# Edits to a nanobody designed against a YolD-like protein

The target was a YolD-like family protein from Terribacillus saccharophilus, possibly a single domain of it: MNERGSIKWTSLMLPEHIQELKRLRQRQYDVNQPVLSEDQQEEIQRKVREAYESQAPVTVEYYENKRMHSVSGTIDKVNLTMRRVEISSRTGLDYITFNKISNIMFK

The starting binder was a 124-residue nanobody (VHH): QVQLVESGGGLVQAGDSLRLACAASGITSSIKVMGWFRQAPGKEREYIARIMWSDGSTYYADSVKGRYTISRDNAKNTAYLQMNSLKPEDTANYYCAALLDASSSGFWLLWDYWGQGTQVTVSS

Computed backbone of the complex, before any changes:
Amino acid sequence: MNERGSIKWTSLMLPEHIQELKRLRQRQYDVNQPVLSEDQQEEIQRKVREAYESQAPVTVEYYENKRMHSVSGTIDKVNLTMRRVEISSRTGLDYITFNKISNIMFK
Amino acid sequence: QVQLVESGGGLVQAGDSLRLACAASGITSSIKVMGWFRQAPGKEREYIARIMWSDGSTYYADSVKGRYTISRDNAKNTAYLQMNSLKPEDTANYYCAALLDASSSGFWLLWDYWGQGTQVTVSS
């Protein structure tokens, strides 16, 4: 049977069922936020300040939406009121919540 | 929403002891951590001690470990800093601070509430 038969069988699956299957597959890659010691947090804070003051390029690793992420660029602003770091990269401006940063490395 | 008031500062001689108090008022049920910082003239602010409100666990910077003791009185919403064997280099303005997120205590620039400070001067 050609396209007409395939379309008929495909229409038997509800869209919400397909969405549920996608969610189940994605959960297998979930990670927990790393637990940092106070000394590690202090070191990250020092490096963020140093990178901002020197405008040196850095790579920042951070936790968001159950995943670890990485961004490379220069720190444009340390916004203590909004509790975030603002980083300019080749792809644009990123906002990273300060206490979700797990590592920062100078290039 | 939270006010912190330090007391107990003053002029003492090297080798003396001094006890600072930090009284919290306002919506104090949200406080998870209380801590002490100090700033000497021309220097950066230094994180020196904190106490977790839930279990009383403590942290001390190496510069004061063994000489300073932080404690709490939950009924009075007050944290104390007992400072023993004081040295001239301990001269500073001492600040109390409070934090609402116990998991972020090492990010001390992000602490939520700050007192106005109390001066400690240690003469030789």
């Amino acid at each position: 049977m050609n396209e007409r038969g395939s379309i008929k069988w495909t229409s038997l699956m509800l869209p919400e069922h397909i969405q549920e299957l996608k969610r189940l597959r994605q959960r297998q890659y979930d990670v927990n936020q790393p637990v940092l010691s106070e000394d590690q947090q202090e070191e990250i804070q020092r490096k963020v300040r140093e990178a901002y003051e020197s405008q040196a390029p850095v790579t920042v690793e951070y936790y968001e939406n159950k995943r670890m992420h990485s961004v490379s660029g220069t720190i444009d602003k340390v916004n203590l009121t909004m509790r975030r770091v603002e980083i300019s990269s080749r792809t644009g401006l990123d906002y990273i919540t300060f206490n979700k940063i797990s590592n920062i490395m100078f290039k | 929403q939270v006010q912190l008031v330090e007391s107990g500062g003053g002029l003492v001689q090297a080798g003396d002891s001094l006890r600072l108090a930090c009284a919290a008022s306002g919506i104090t049920s949200s406080i998870k951590v209380m801590g002490w910082f100090r700033q000497a003239p021309g220097k950066e602010r230094e994180y020196i001690a904190r106490i977790m409100w839930s279990d009383g666990s403590t942290y001390y910077a190496d510069s004061v470990k063994g000489r300073y003791t932080i404690s709490r009185d939950n009924a009075k919403n007050t944290a104390y800093l007992q400072m023993n064997s004081l040295k001239p280099e301990d001269t500073a303005n001492y600040y109390c601070a409070a934090l609402l997120d116990a998991s972020s205590s090492g990010f001390w620039l992000l602490w939520d509430y700050w007192g106005q400070g109390t001066q400690v001067t240690v003469s030789s």

All structures and binding outcomes described here came from computational prediction, and none was measured. Numbering runs sequentially along each chain and follows no antibody scheme.

The target site centered on a helical stretch bearing E38, Q41, E42, I44, Q45 and R49, together with F98 and N99, also helical, and R83 on a strand. The nanobody met it mainly through CDR3, from S103 to D112. Binder R50 and Y59 in CDR2 contacted target E38, while framework residues E44 and Y47 reached target R49 and the E38/E42 pair, respectively. Each mutant was made from, and compared with, the best design so far, called the baseline.

## G106→T

The CDR3 edit G106→T scored far below the baseline. The glycine had made a backbone hydrogen bond to target Q41, whereas the mutant could not be placed reliably on the target. A branched side chain may not fit where the loop runs so close to the helix.

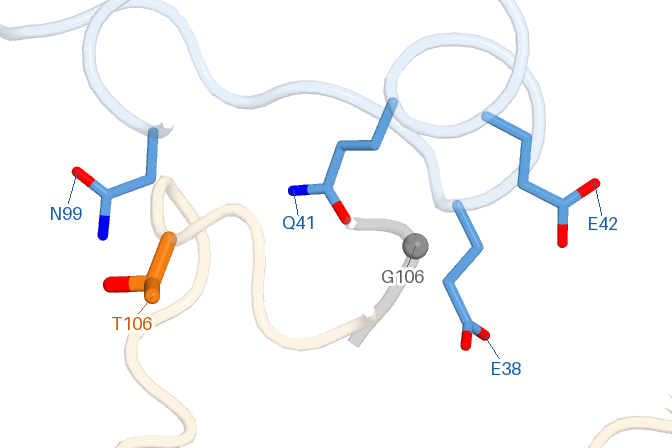
G106→T overlaid on the baseline pose near target E38, Q41, E42 and N99, with the old side chain gray, the new one orange and target residues blue. Only one of the repeated predictions is pictured each time, with dashes for its possible hydrogen bonds; the text goes by what most predictions agree on, which may be fewer bonds.

## S104→Y

Computed binding went up with S104→Y in CDR3. The serine had only hydrogen-bonded to target N99. Tyrosine kept a bond to N99 and also packed against target R83, F98 and N99, suggesting that its ring covered surface a serine could not reach. Binder S103 gained a hydrogen bond to N99, while binder F107 lost its packing there. This mutant became the baseline.

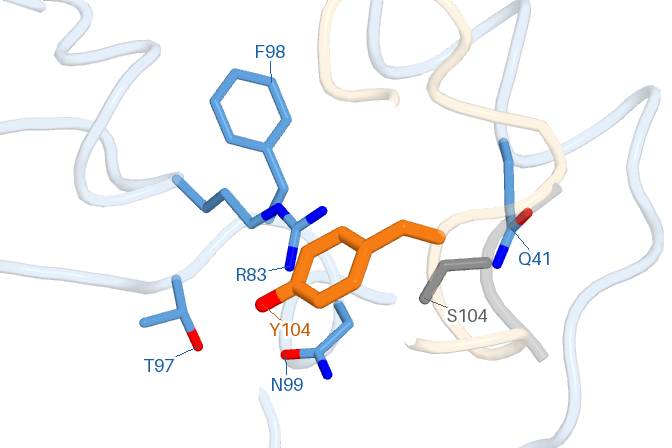
S104→Y with target R83, T97, F98 and N99.

## F107→D

F107→D was predicted to be severely damaging. This CDR3 phenylalanine had rested against target Q41, I44 and F98, and with aspartate no dependable binding mode emerged. A short, charged side chain is probably a poor occupant for a largely hydrophobic patch.

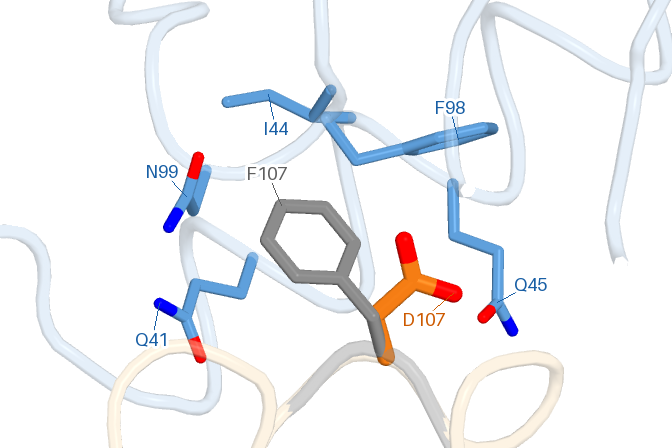
F107→D overlaid on the baseline pose beside target Q41, I44 and F98.

## F107→W

The calculation strongly disfavored F107→W. Tryptophan retained the packing on target Q41, I44 and F98 and added Q45. However, binder S103 lost its backbone hydrogen bond to Q41, and binder Y47 no longer packed on target E42. The larger ring may have displaced its neighbors, so hydrophobic character alone did not seem sufficient here.

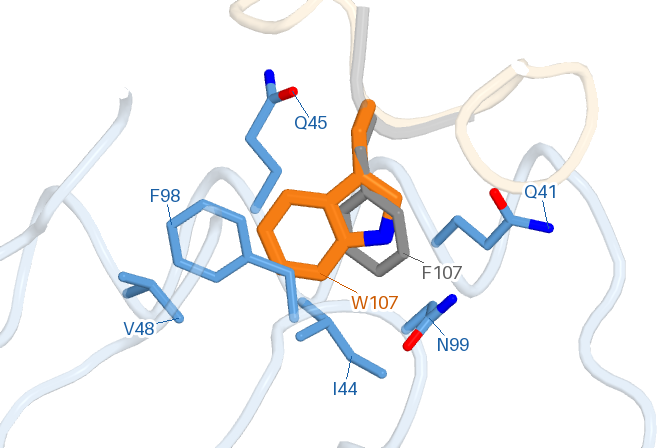
F107→W among target Q41, I44, Q45 and F98.

## R50→T and Y104→F

With R50→T in CDR2 and Y104→F in CDR3, predicted affinity decreased sharply. The pair removed the arginine that formed a salt bridge with target E38 and the hydroxyl of the tyrosine that hydrogen-bonded to target N99. The mutant's position on the target was uncertain, and the effects of the two edits could not be separated.

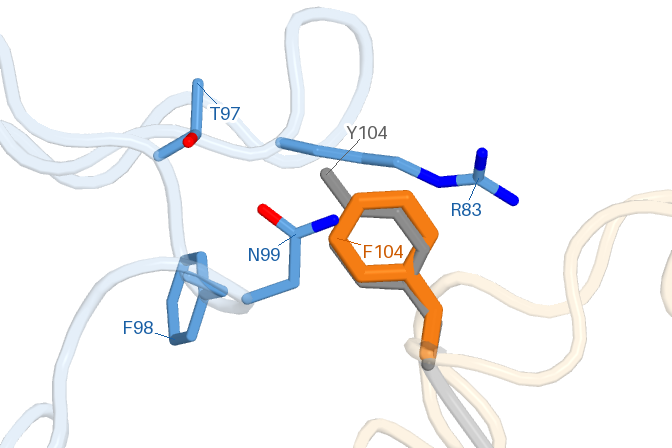
Y104→F overlaid on the baseline pose near target R83, F98 and N99.

## G106→T alongside Y104

Repeated on the baseline containing Y104, G106→T again scored far lower. The glycine's backbone bond to target Q41 gave way to a complex with no trustworthy arrangement. The added packing of Y104 evidently did not compensate for threonine at this position.

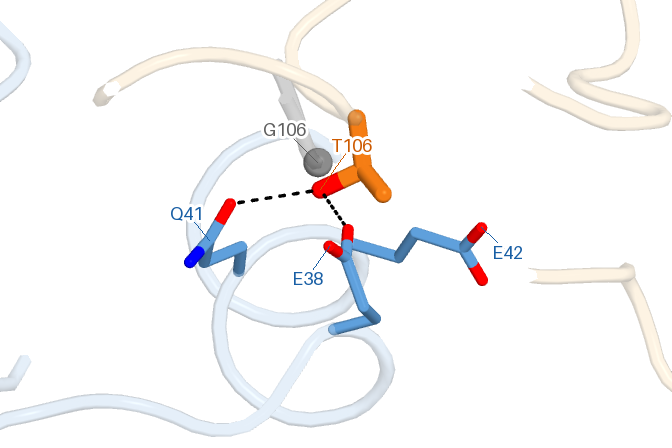
G106→T with target E38, Q41 and E42.

## G106→K and F107→T

Computed binding fell steeply when G106→K was combined with F107→T. One edit put a long side chain where the backbone bonded to target Q41, and the other removed the ring lying on target Q41, I44 and F98. No reliable complex was predicted. Either edit might have been enough, since both positions had been sensitive on their own.

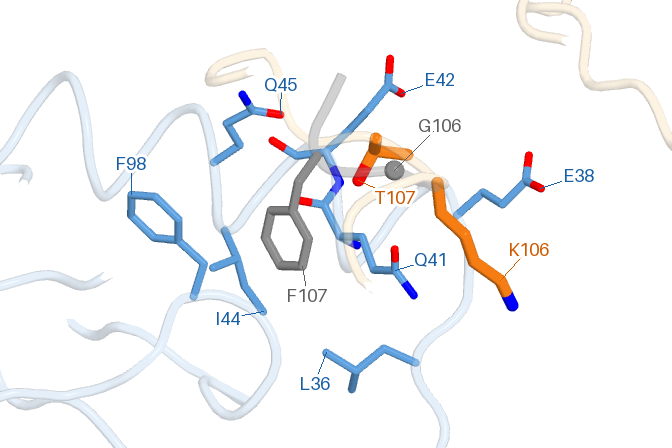
G106→K and F107→T with target E38, Q41, E42, I44 and F98.

## G106→L

G106→L was heavily disfavored by the calculation. In place of the glycine's backbone contact with target Q41, leucine yielded no well-defined interface. That a nonpolar residue fared like threonine pointed to limited space, or a backbone shape that needs glycine, more than to polarity.

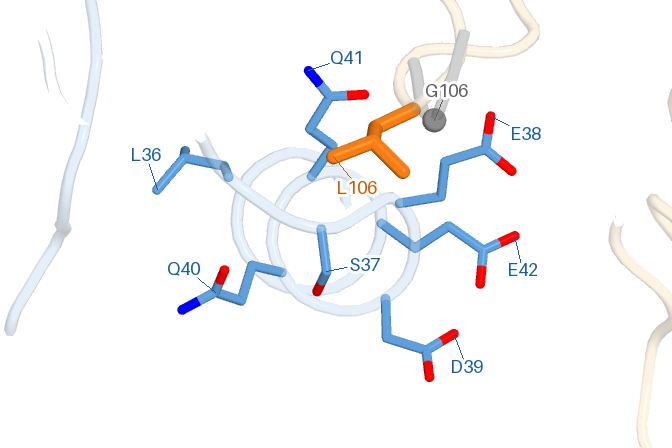
G106→L overlaid on the baseline pose along target residues L36 to E42.

## L99→I and F107→E

The CDR3 pair L99→I and F107→E scored far below the baseline. Binder L99 had only grazed target R83, while F107 had packed on target Q41, I44 and F98. The mutant's placement was unresolved. By analogy with aspartate, glutamate at 107 was the likelier cause, although L99→I was never tested alone.

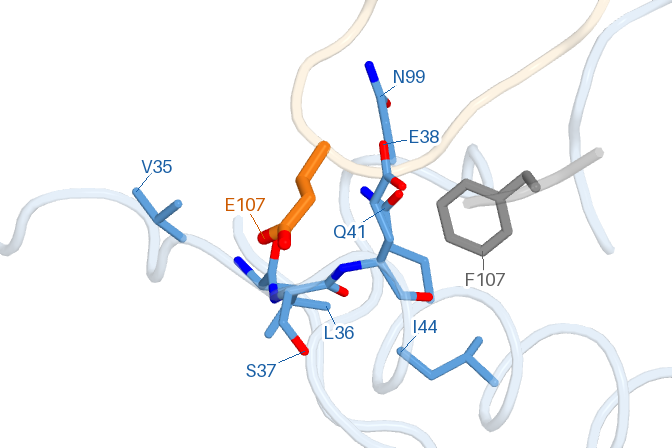
F107→E overlaid on the baseline pose near target E38, Q41, I44 and N99.

## R50→H and S105→Y

Together, R50→H and S105→Y were predicted to be highly damaging. Both original residues had engaged target E38, R50 through a salt bridge and CDR3 residue S105 through a hydrogen bond and packing. The mutant could not be docked with confidence. Histidine is shorter than arginine and mostly uncharged, and tyrosine is much bulkier than serine, so either could have disrupted the contacts around E38.

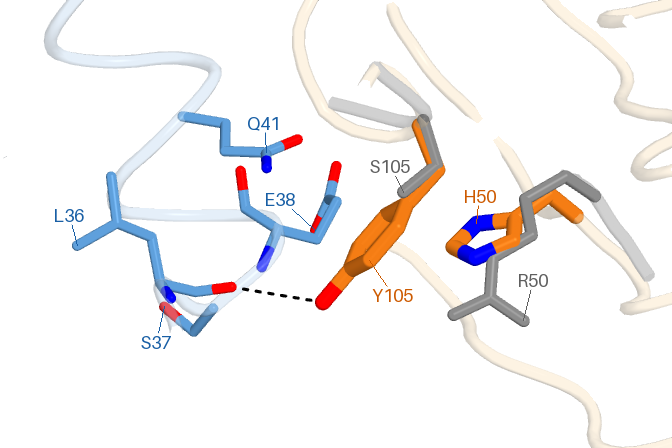
R50→H and S105→Y with target L36, S37, E38 and Q41.

## S103→Q

S103→Q in CDR3 was predicted to be tolerated, scoring about level with the baseline. Like serine, glutamine made a backbone hydrogen bond to target Q41 and a hydrogen bond to target N99. Its extra packing on N99 brought no evident benefit, and S103 was retained.

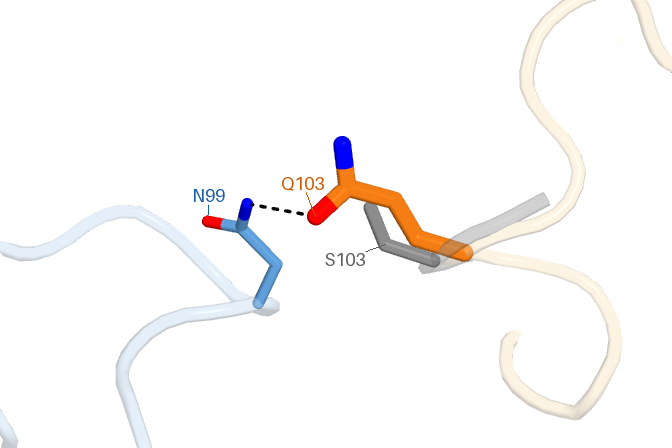
S103→Q beside target N99.

## W108→T

Predicted affinity increased with W108→T in CDR3. Tryptophan had packed on target E42 and Q45 and made a backbone hydrogen bond to Q45. Threonine gave up the packing but kept that bond and added another to Q45. A small hydroxyl-bearing residue may suit this polar helix face better than a large ring. Binder F107 regained its packing on target N99, while binder Y47 lost its packing on E42. The edit was carried forward.

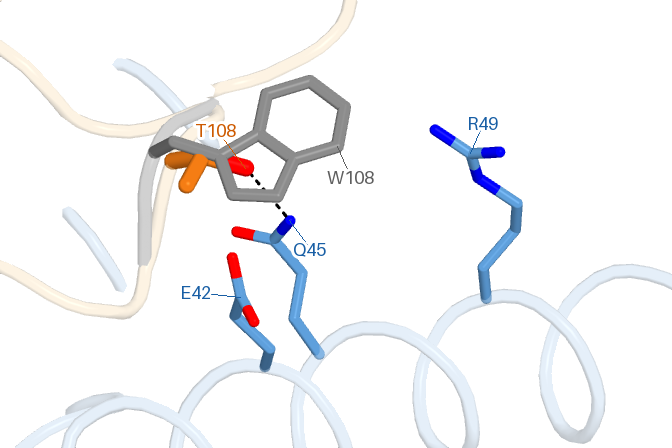
W108→T with target E42, Q45 and R49.

## Y104→R and T108→P

Computed binding went far down with Y104→R and T108→P, and no credible pose replaced the baseline's contacts. Arginine exchanged the ring lying on target R83, F98 and N99 for a positive charge that R83 could repel. Proline lacks both the hydroxyl and the backbone NH of threonine, which had hydrogen-bonded to target Q45. Both explanations were plausible, but neither was isolated.

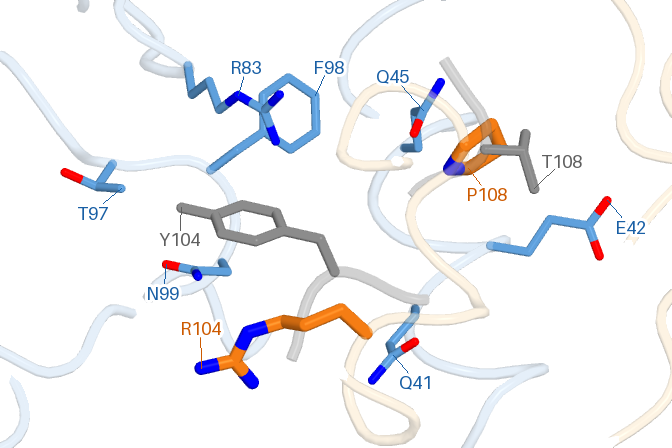
Y104→R and T108→P with target Q45, R83, F98 and N99.

## L110→W

The CDR3 edit L110→W scored below the baseline. Leucine had packed on target L80, R83 and F98 and made a backbone hydrogen bond to R83. Tryptophan kept L80 and F98 and reached target Q45, V48 and V78, but lost both interactions with R83. Hydrogen bonds from binder S103 to target N99 and from T108 to Q45 also disappeared, though the T108 backbone bond remained. The wider hydrophobic contact apparently did not repay these polar losses.

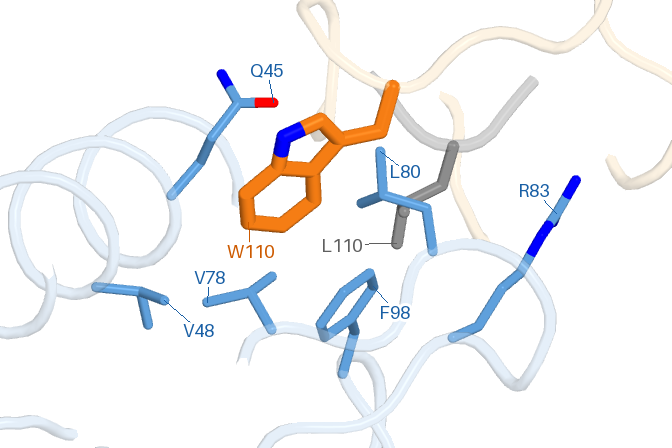
L110→W among target Q45, V48, V78, L80, R83 and F98.

## S105→T and L110→M

The combination of S105→T and L110→M was predicted to be advantageous. Threonine reproduced the serine's hydrogen bond and packing on target E38, and methionine preserved the leucine's packing on target L80, R83 and F98 and its backbone bond to R83. The new contacts arose nearby, where binder T108 packed on target E42 and binder L109 on L80. These conservative edits may have let the loop settle more closely, though neither could be credited individually. Both entered the baseline.

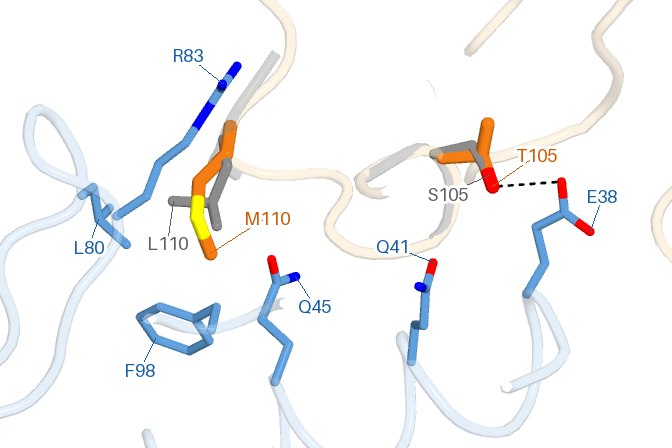
S105→T and L110→M with target E38, L80, R83 and F98.

## D112→Y

D112→Y, late in CDR3, caused a large decrease in predicted affinity. Aspartate had formed a salt bridge with target R83, whereas tyrosine made no persistent contact with the target. The charge pair was probably an important anchor, and it may also have held R83 in place for binder Y104 and M110.

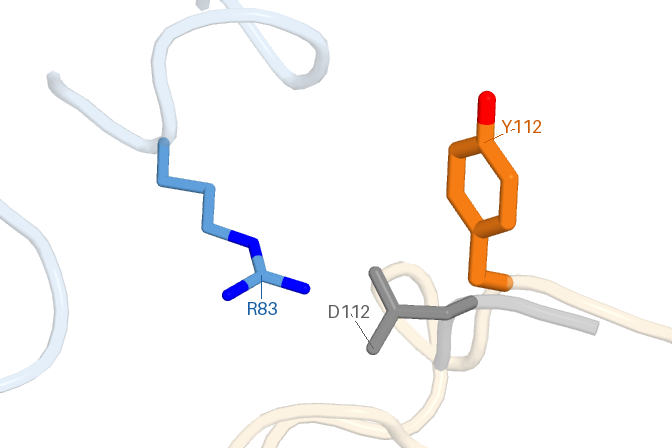
D112→Y near target R83.

## Y59→W

Computed binding was essentially unchanged by Y59→W in CDR2. In this baseline, tyrosine packed on target E38 and hydrogen-bonded to target D39. Tryptophan kept only the packing, suggesting that the D39 bond contributed little or was offset by the larger ring. Y59 stayed in the baseline.

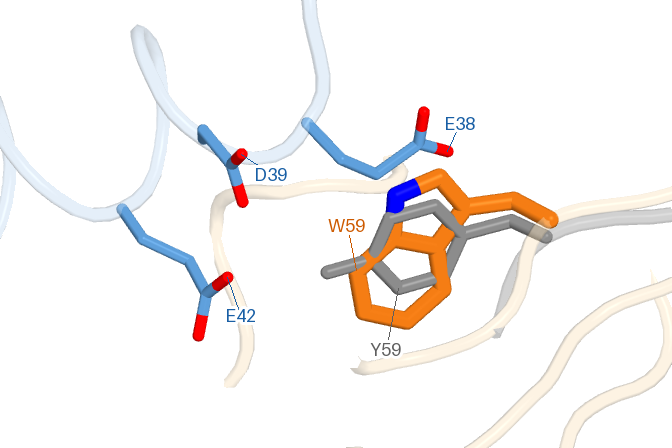
Y59→W with target E38, D39 and E42.

## G106→S

G106→S scored far below the baseline. The glycine now made both a backbone hydrogen bond to target Q41 and a backbone-to-backbone bond with target E42, while the serine mutant had no reliably predicted placement. Even a small side chain appeared incompatible with this close approach or with the loop shape it required.

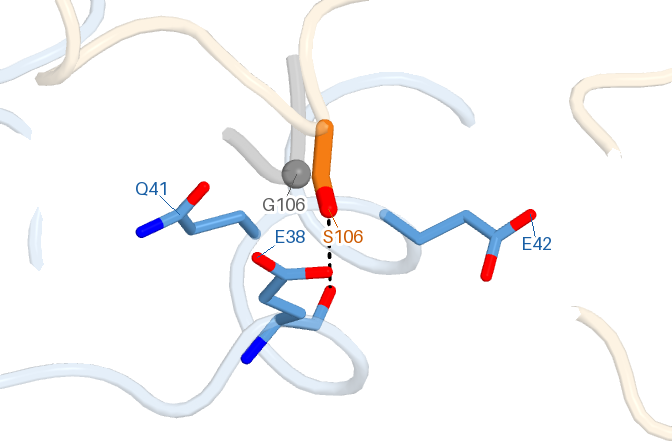
G106→S beside target E38, Q41 and E42.

## T105→K

The calculation neither favored nor disfavored T105→K to any clear degree. Lysine still packed on target E38 but lost the threonine's hydrogen bond, and it formed no salt bridge despite its complementary charge. That hydrogen bond therefore seemed dispensable. The baseline kept T105.

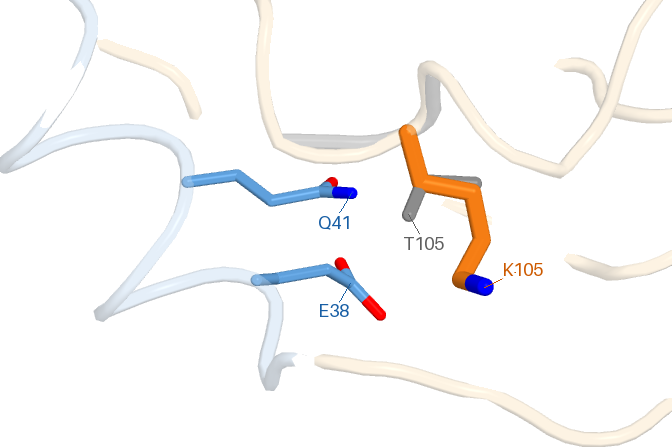
T105→K with target E38 and Q41.

## The resulting design and the target's preferences

The best design carried S104→Y, S105→T, W108→T and L110→M. It scored far above the starting nanobody, and its interface was predicted with confidence.

Its sequence was: QVQLVESGGGLVQAGDSLRLACAASGITSSIKVMGWFRQAPGKEREYIARIMWSDGSTYYADSVKGRYTISRDNAKNTAYLQMNSLKPEDTANYYCAALLDASYTGFTLMWDYWGQGTQVTVSS

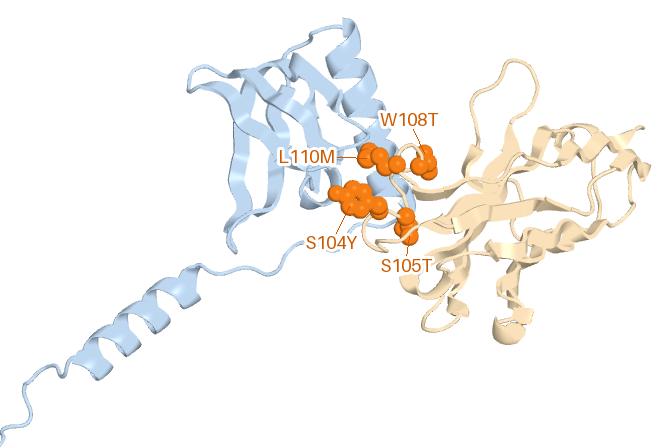
The final complex, with the target pale blue, the binder pale orange and side chains that differ from the start shown as orange spheres.

The predictions favored a CDR3 lying tightly along the target helix, with glycine at binder position 106 against target Q41 and E42, and phenylalanine at 107 on target Q41, I44 and F98. Every replacement of either residue was strongly disfavored, including serine at 106 and tryptophan at 107.

Around this core, they favored tyrosine at 104 to cover target R83 and bond to N99, and a small polar threonine at 108 to bond to target Q45. Position 110 suited a flexible aliphatic residue, leucine or methionine, against target L80, R83 and F98, while tryptophan there was disfavored.

The calculations also supported keeping the salt bridge from binder D112 to target R83. The one from binder R50 to target E38 appeared worth keeping too, although R50 was only changed alongside other edits. Binder positions 59, 103 and 105 accepted tryptophan, glutamine and lysine, respectively, without predicted gain. Overall, the predictions argued against any side chain at 106, acidic residues at 107, removal of the charge pairs, and added bulk that cost existing hydrogen bonds.